Student: The binder covers a surface on a type 12 methyltransferase from Pseudomonadota, made up of a helical stretch near the N-terminus, a second helix and nearby loops.

The target sequence is: MLEPASSWIVKFAPLIKSQGLVLDLACGSGRHAKWLAQQGYQVHALDRDPTVTSSMQGIDGIRITTIDLETAEPPTFEYSYDGIIVSRYLHRPLLSTLASLLKPGGILIYETFMQGNERFGKPSNPDFLLMPDELLNIYSPLLKVLAFEQGEVLEPRPAMLQRICAQKVA

The starting minibinder, 72 residues long, is: QYETIRLTADVAARLRAEARRQFAERPDDRLVEVDLDGYRYALARHPGDPELRVQAFEGDRPVYVPGILRLD

Co-folded model of the target and the binder:
Amino acid sequence: MLEPASSWIVKFAPLIKSQGLVLDLACGSGRHAKWLAQQGYQVHALDRDPTVTSSMQGIDGIRITTIDLETAEPPTFEYSYDGIIVSRYLHRPLLSTLASLLKPGGILIYETFMQGNERFGKPSNPDFLLMPDELLNIYSPLLKVLAFEQGEVLEPRPAMLQRICAQKVA
Amino acid sequence: QYETIRLTADVAARLRAEARRQFAERPDDRLVEVDLDGYRYALARHPGDPELRVQAFEGDRPVYVPGILRLD
């Protein structure tokens, strides 16, 4: 069964400018990129592993870029975006960069694992787990926070998640 | 891959009424949620556009909603 798009991302994606340019960072096999393209967005899908992104080849509205985001020198991004999606990915050196990549009015939607997830399984390494309030603290000085939730979720499977939706005002 | 539902005229009218009520109470909000008939609807607005963007959920699963819903 294909894993469906995250309900957090589906809920807030409509705030992104219609038919806008959306970054799907660390997109994997593209469950969000595919859903967004179906909704009429133009998706720039980034992942370091072309074998997992191959299923998106040739889909109208999706452009794939193979890139390693975790090099010693920060990556250079070619575009600004109407929306940025991050799901199940954390590389702390990029967090402030993502805010700078938004166009005015652009929407960031971020959901990933936080402290406490180790009791449910992987990831359990603290390097891949957000601290309480971490996305809120990083983004509230840079963006207008529209929604923030953290804690235990049961669906689609038990996890400790932190999730935010924020807008670049100007 | 996603279930599709269509809004009946009755459901659309009820969603519109509740969205108008919630946006009037919170004029700065861009999105409201309405539980109706076993679905949760997320209704988003853009400045200057009376057309609502509609997403629906059955539990945690997205449900596709074709059609147009307007605040006016």

How do they meet?

Tutor: The binder lays its sheet across target residues V10, K11, P14 and L15, and its N-terminal loop reaches target W35. All structures and outcomes here are computed, not measured, with each effect reflecting how a prediction rates the interface.

Student: Binder R53, on strand 4, rests on target P14 and hydrogen-bonds to S18. What does R53K do?

Tutor: The variant ranks about level with the start, so arginine stays. Lysine keeps the P14 contact without the bond to S18, suggesting that this bond is dispensable.

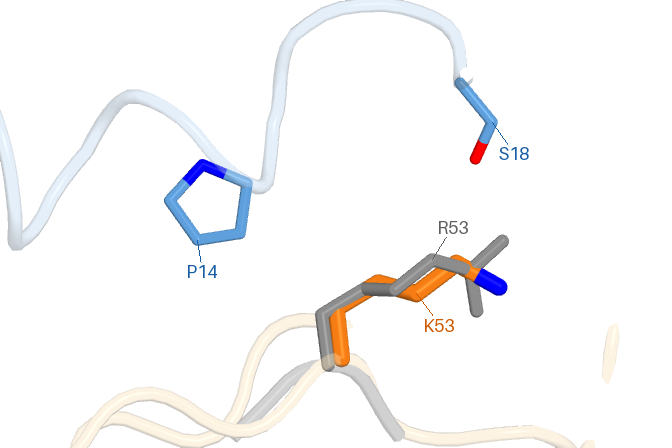
R53K beside target P14 and S18, with the old side chain gray, the new one orange and target residues blue. Each close-up shows one of several predicted models, with close polar atoms joined by dashes; only those that persist from model to model count as bonds in the text.

Student: On the same strand, Q55 touches target V10, P14 and W35. How does Q55Y fare?

Tutor: It is expected to be a far weaker binder and is dropped. No reliable pose emerges, perhaps because a rigid ring is too bulky for the space glutamine fills.

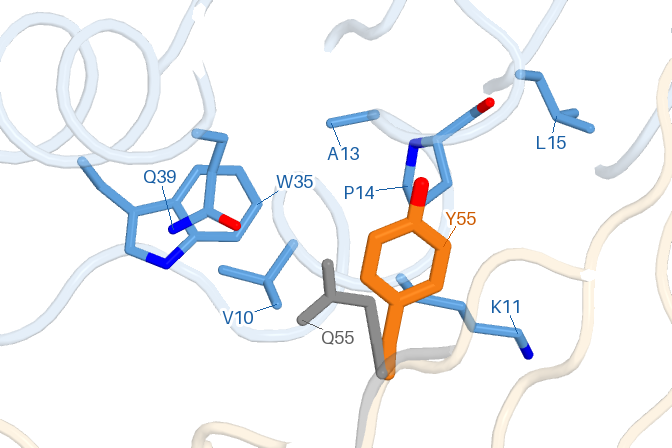
Q55Y laid onto the earlier design's pose, near target V10, P14, W35 and Q39.

Student: E33, on binder strand 2, lies against target K11 and forms a salt bridge with it. What about E33D?

Tutor: The predicted effect is strongly negative, and the binder's placement becomes uncertain. Aspartate keeps the charge but is one carbon shorter, so reach probably matters. Glutamate stays.

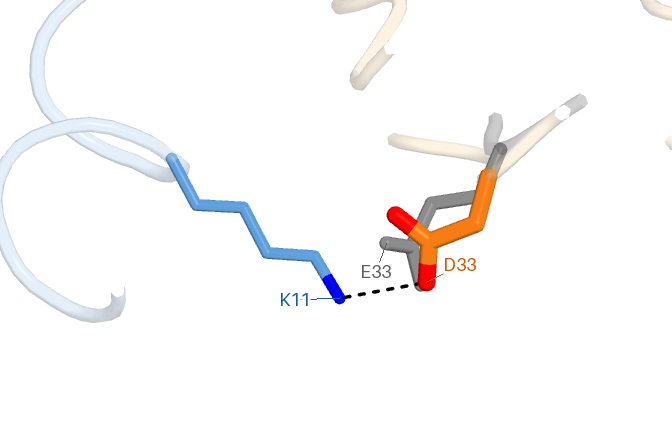
E33D with target K11.

Student: What if R53, with its contacts to target P14 and S18, takes the mutation R53T?

Tutor: That ranks far lower and is set aside. The complex has no dependable arrangement. Threonine is short, branched and neutral, so it may lack the length or charge that lysine preserves.

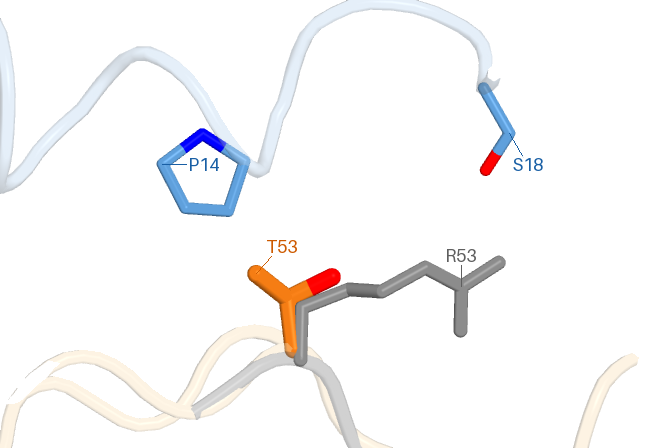
R53T laid onto the earlier design's pose, with target P14 and S18.

Student: Y64, on binder strand 5, only grazes target Q38 and Q39. What comes of Y64D?

Tutor: It is predicted to stabilize the complex, and this variant becomes the running best. Aspartate makes no lasting target contact, and binder Y2 loses its contact with target P4, so the contacts don't explain the gain.

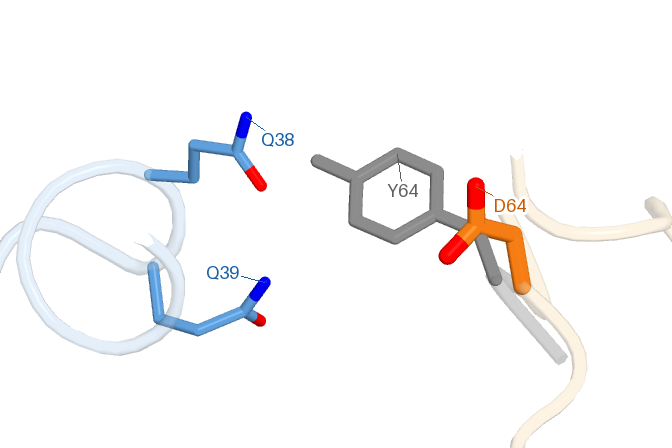
Y64D near target Q38 and Q39.

Student: Binder Y41, on strand 3, has no regular partner on the target. And Y41F?

Tutor: The predicted effect is neutral, so tyrosine remains. Phenylalanine finds no partner either, and the hydroxyl seems to matter little.

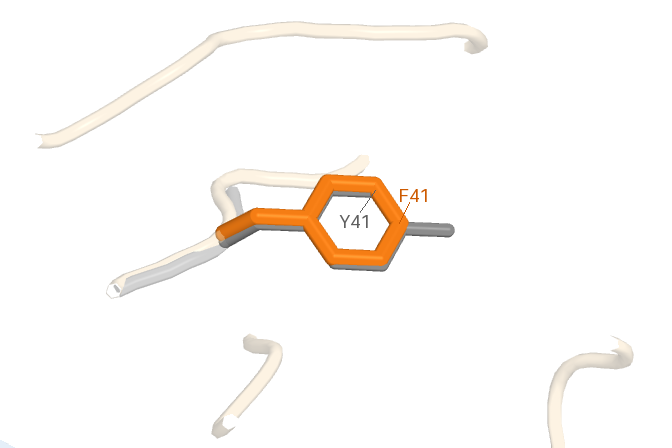
Y41F, with no target residue close enough to draw.

Student: F57, on strand 4, sits against target S7, V10 and K11. How does F57L compare?

Tutor: It ranks higher and is carried forward with Y64D. Leucine keeps S7 and V10, while binder A42 now meets target K11 and binder L31 reaches target L15. The smaller side chain may let the sheet settle closer. The gain comes even though binder D60 loses its hydrogen bond to target S7 and sits near the like charge of target E155.

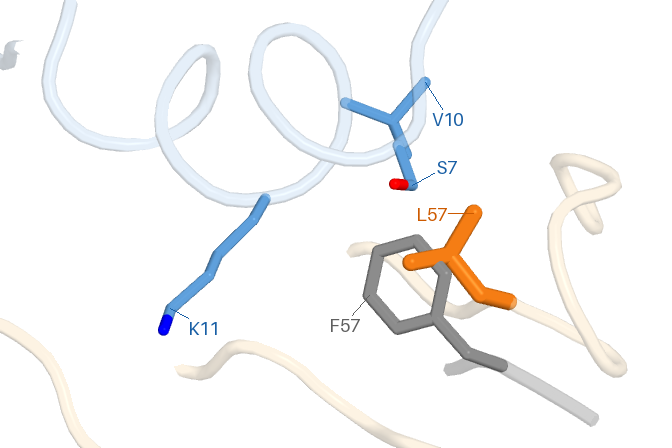
F57L with target S7, V10 and K11.

Student: Binder E33 pairs with target K11, while loop residue H46 touches target L15 and hydrogen-bonds to the P14 backbone. What happens with E33L and H46M together?

Tutor: They are predicted to destabilize the complex greatly, and neither is kept. The pose is unresolved. These nonpolar side chains cannot supply the salt bridge or the hydrogen bond, a plausible cause, though their shares can't be separated.

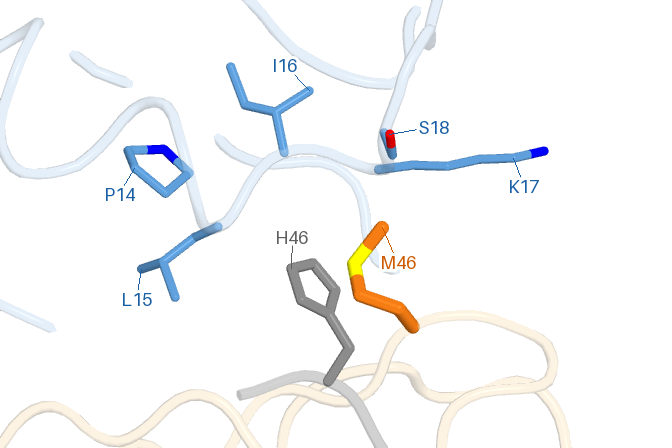
H46M beside the target stretch from P14 to S18.

Student: In the running best, binder loop residue Y2 leans on target W35. What does Y2L give?

Tutor: A variant expected to be a weaker binder, so tyrosine stays. Leucine touches W35 and adds target Q38, but may suit the tryptophan's flat face less well than a ring does.

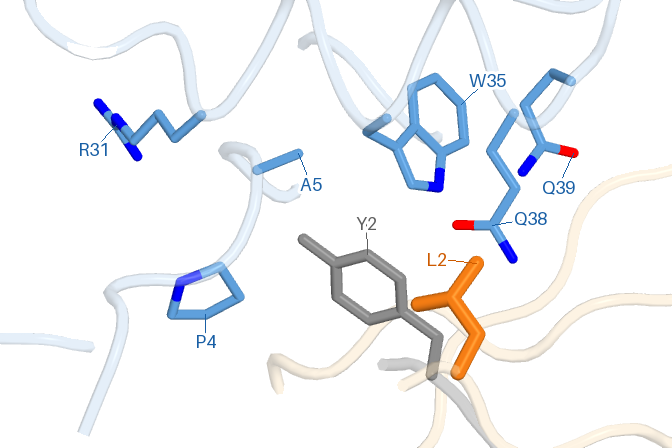
Y2L among target P4, A5, W35 and Q38.

Student: And R53W, replacing the arginine that contacts target P14 and S18?

Tutor: It ranks far below the running best and is discarded. No trustworthy pose is found. With lysine tolerated and both threonine and tryptophan disfavored, the position appears to need a long, flexible, positive side chain.

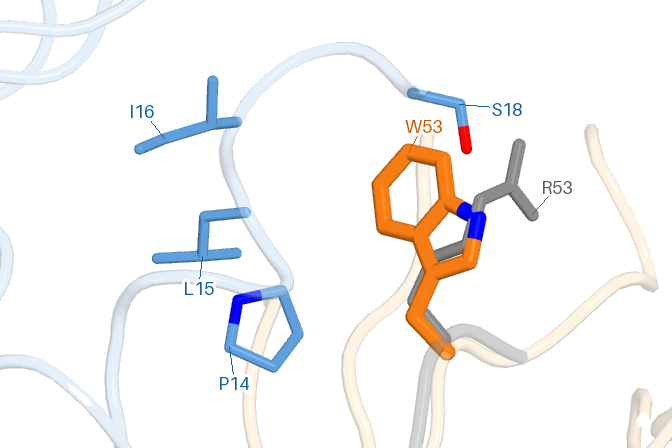
R53W laid onto the earlier design's pose, with target P14, L15, I16 and S18.

Student: Binder E33 bridges to target K11, and binder L57 covers target S7 and V10. What about E33R with L57Y?

Tutor: The predicted effect is large and negative, so both are dropped. The binder cannot be placed with confidence. Arginine could repel K11 and tyrosine could crowd the sheet, but neither mutation is tested alone.

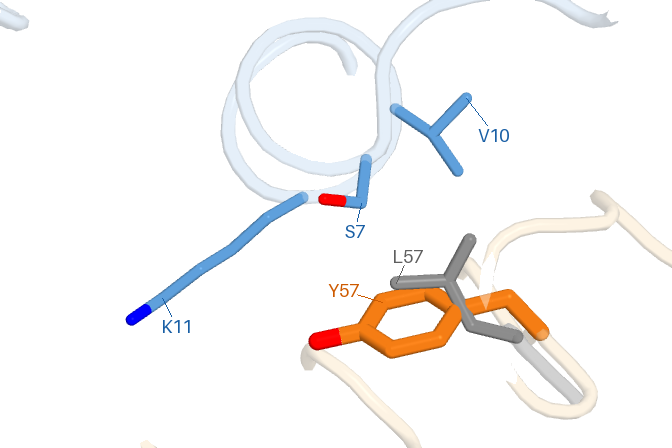
L57Y laid onto the earlier design's pose, with target S7, V10 and K11.

Student: On binder strand 3, A42 touches target K11, and A44 touches target P14 and L15. How do A42V and A44S fare together?

Tutor: The pair ranks much lower, and both alanines stay. Valine still meets K11, but serine hardly reaches P14 and L15. Binder R53 also trades its hydrogen bond to target S18 for bonds to target Y41 and the backbone of P14 and I16. Extra bulk, extra polarity or both may disturb a close fit.

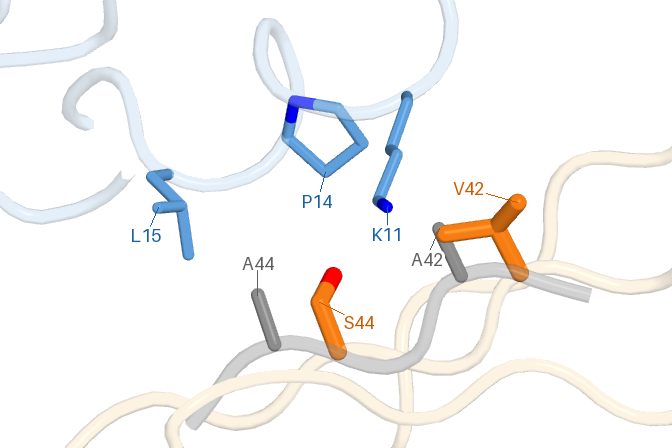
A42V and A44S with target K11, P14 and L15.

Student: E33 still lies along target K11 and pairs with its charge. What does E33D do now that Y64D and F57L are present?

Tutor: It is predicted to destabilize the complex and is not adopted. Aspartate holds the salt bridge here but loses the packing against K11. The penalty is milder than before, yet both results suggest that glutamate's extra length is useful.

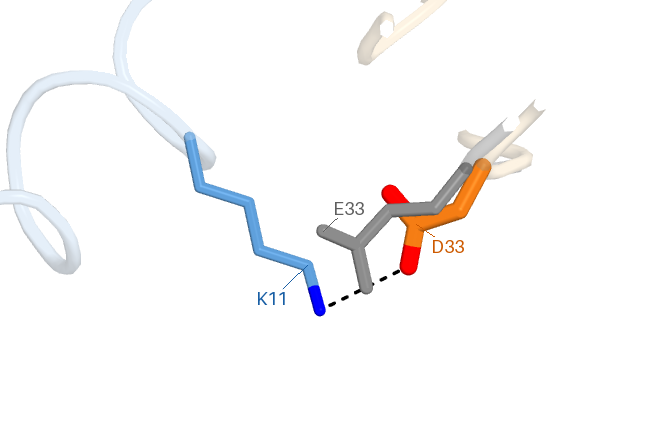
E33D and target K11.

Student: Binder loop residue R30 rests against target L15. What follows from R30Q?

Tutor: This variant is expected to be a stronger binder and becomes the running best. Glutamine exchanges the L15 contact for a hydrogen bond to target Q167. Binder Y2 regains a bond to the backbone of target A5, while binder P62 loses contact with target W35. The added hydrogen bonds may account for the gain.

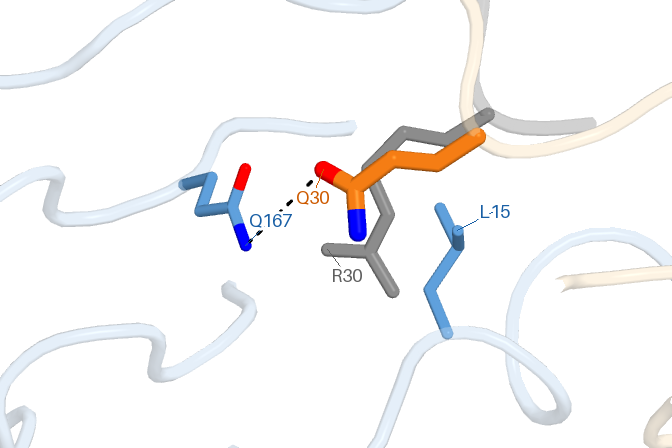
R30Q with target L15 and Q167.

Student: Y2 now touches target P4 and W35 as well as bonding to A5. What about Y2F?

Tutor: The predicted effect is negative, so tyrosine is retained. Like leucine, phenylalanine contacts target W35 and Q38, and it has no hydroxyl to offer A5. A ring alone seems insufficient, with both replacements pointing to tyrosine's combination of shape and polar tip.

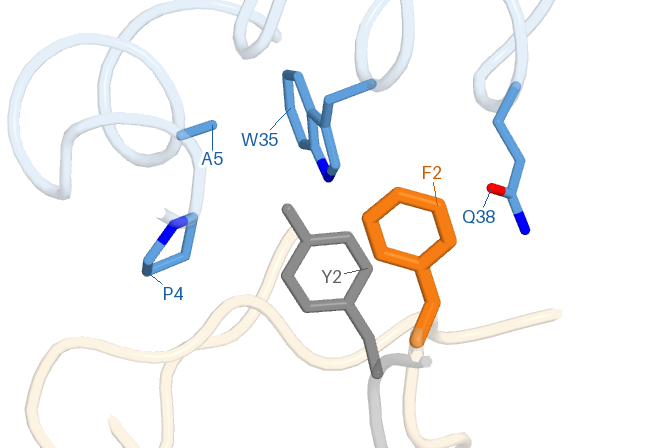
Y2F with target P4, A5, W35 and Q38.

Student: Binder Q55 now sits on target P14 and W35 and hydrogen-bonds to Q39, while binder D64 just brushes target Q38 and Q39. What do Q55L and D64F do?

Tutor: Together they are predicted to destabilize the complex severely, and neither carries forward. Leucine touches target A13, P14, W35 and Q39, and phenylalanine also meets Q39. Binder L31 and R53 gain contacts too. Covering Q39's amide while removing its hydrogen-bond partner may outweigh all that, though neither mutation can be singled out.

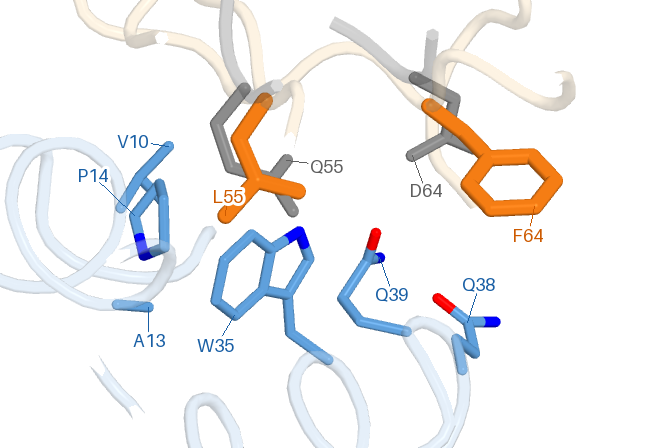
Q55L and D64F near target A13, P14, W35 and Q39.

Student: Binder E3, in a loop, and P66, on strand 5, both lack a consistent target contact. How about E3R with P66E?

Tutor: The predicted effect is positive, and both join the running best. Neither new residue engages the target steadily, although binder Q30 gains contact with target L15. The benefit may be indirect and can't be assigned to either mutation.

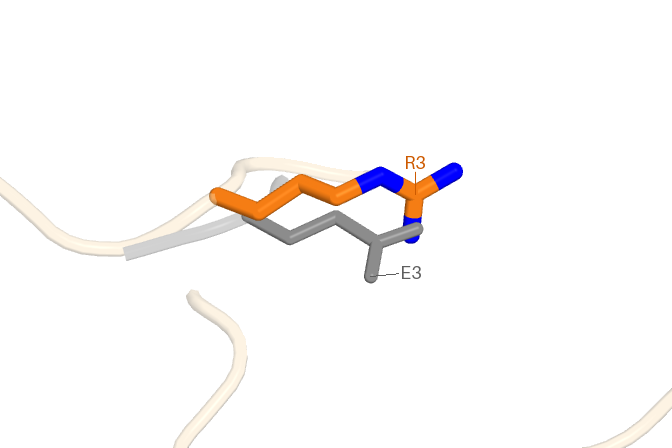
E3R, with no target residue near enough to draw.

Student: Which design is best overall?

Tutor: That variant, carrying E3R, R30Q, F57L, Y64D and P66E. It ranks far higher than the start, and its interface is confidently predicted.

Its sequence is: QYRTIRLTADVAARLRAEARRQFAERPDDQLVEVDLDGYRYALARHPGDPELRVQALEGDRPVDVEGILRLD

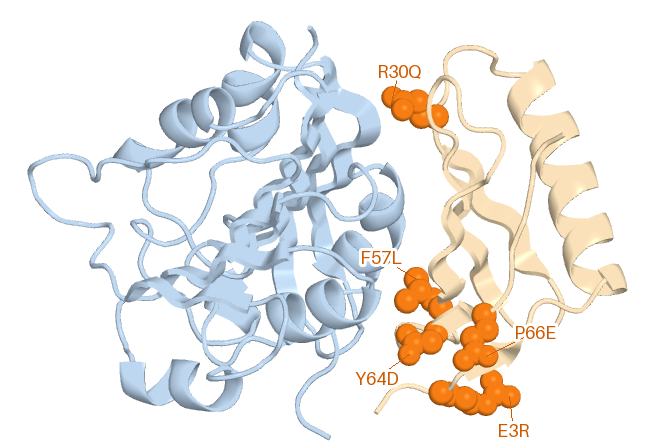
The whole final complex, with the target pale blue, the binder pale orange and side chains that differ from the start as orange spheres.

Student: What does this target want from a binder?

Tutor: The predictions favor a sheet fitted closely over target V10, K11, P14 and L15, with leucines at binder positions 31 and 57 and alanines at 42 and 44. Around that patch, they favor glutamate at 33 for target K11, arginine or lysine at 53 beside target P14, and tyrosine at 2 for target W35 and A5.

Polar side chains complete the modelled interface: binder Q30 hydrogen-bonds to target Q167, binder H46 to the target P14 backbone, and binder Q55 and D64 to target Q39. The predictions argue against shortening E33, putting threonine or tryptophan at 53, or putting tyrosine at 55. Less certainly, since the mutations come in pairs, they also disfavor removing the negative charge at 33, enlarging the alanines, and swapping hydrogen-bonding residues for hydrophobic ones.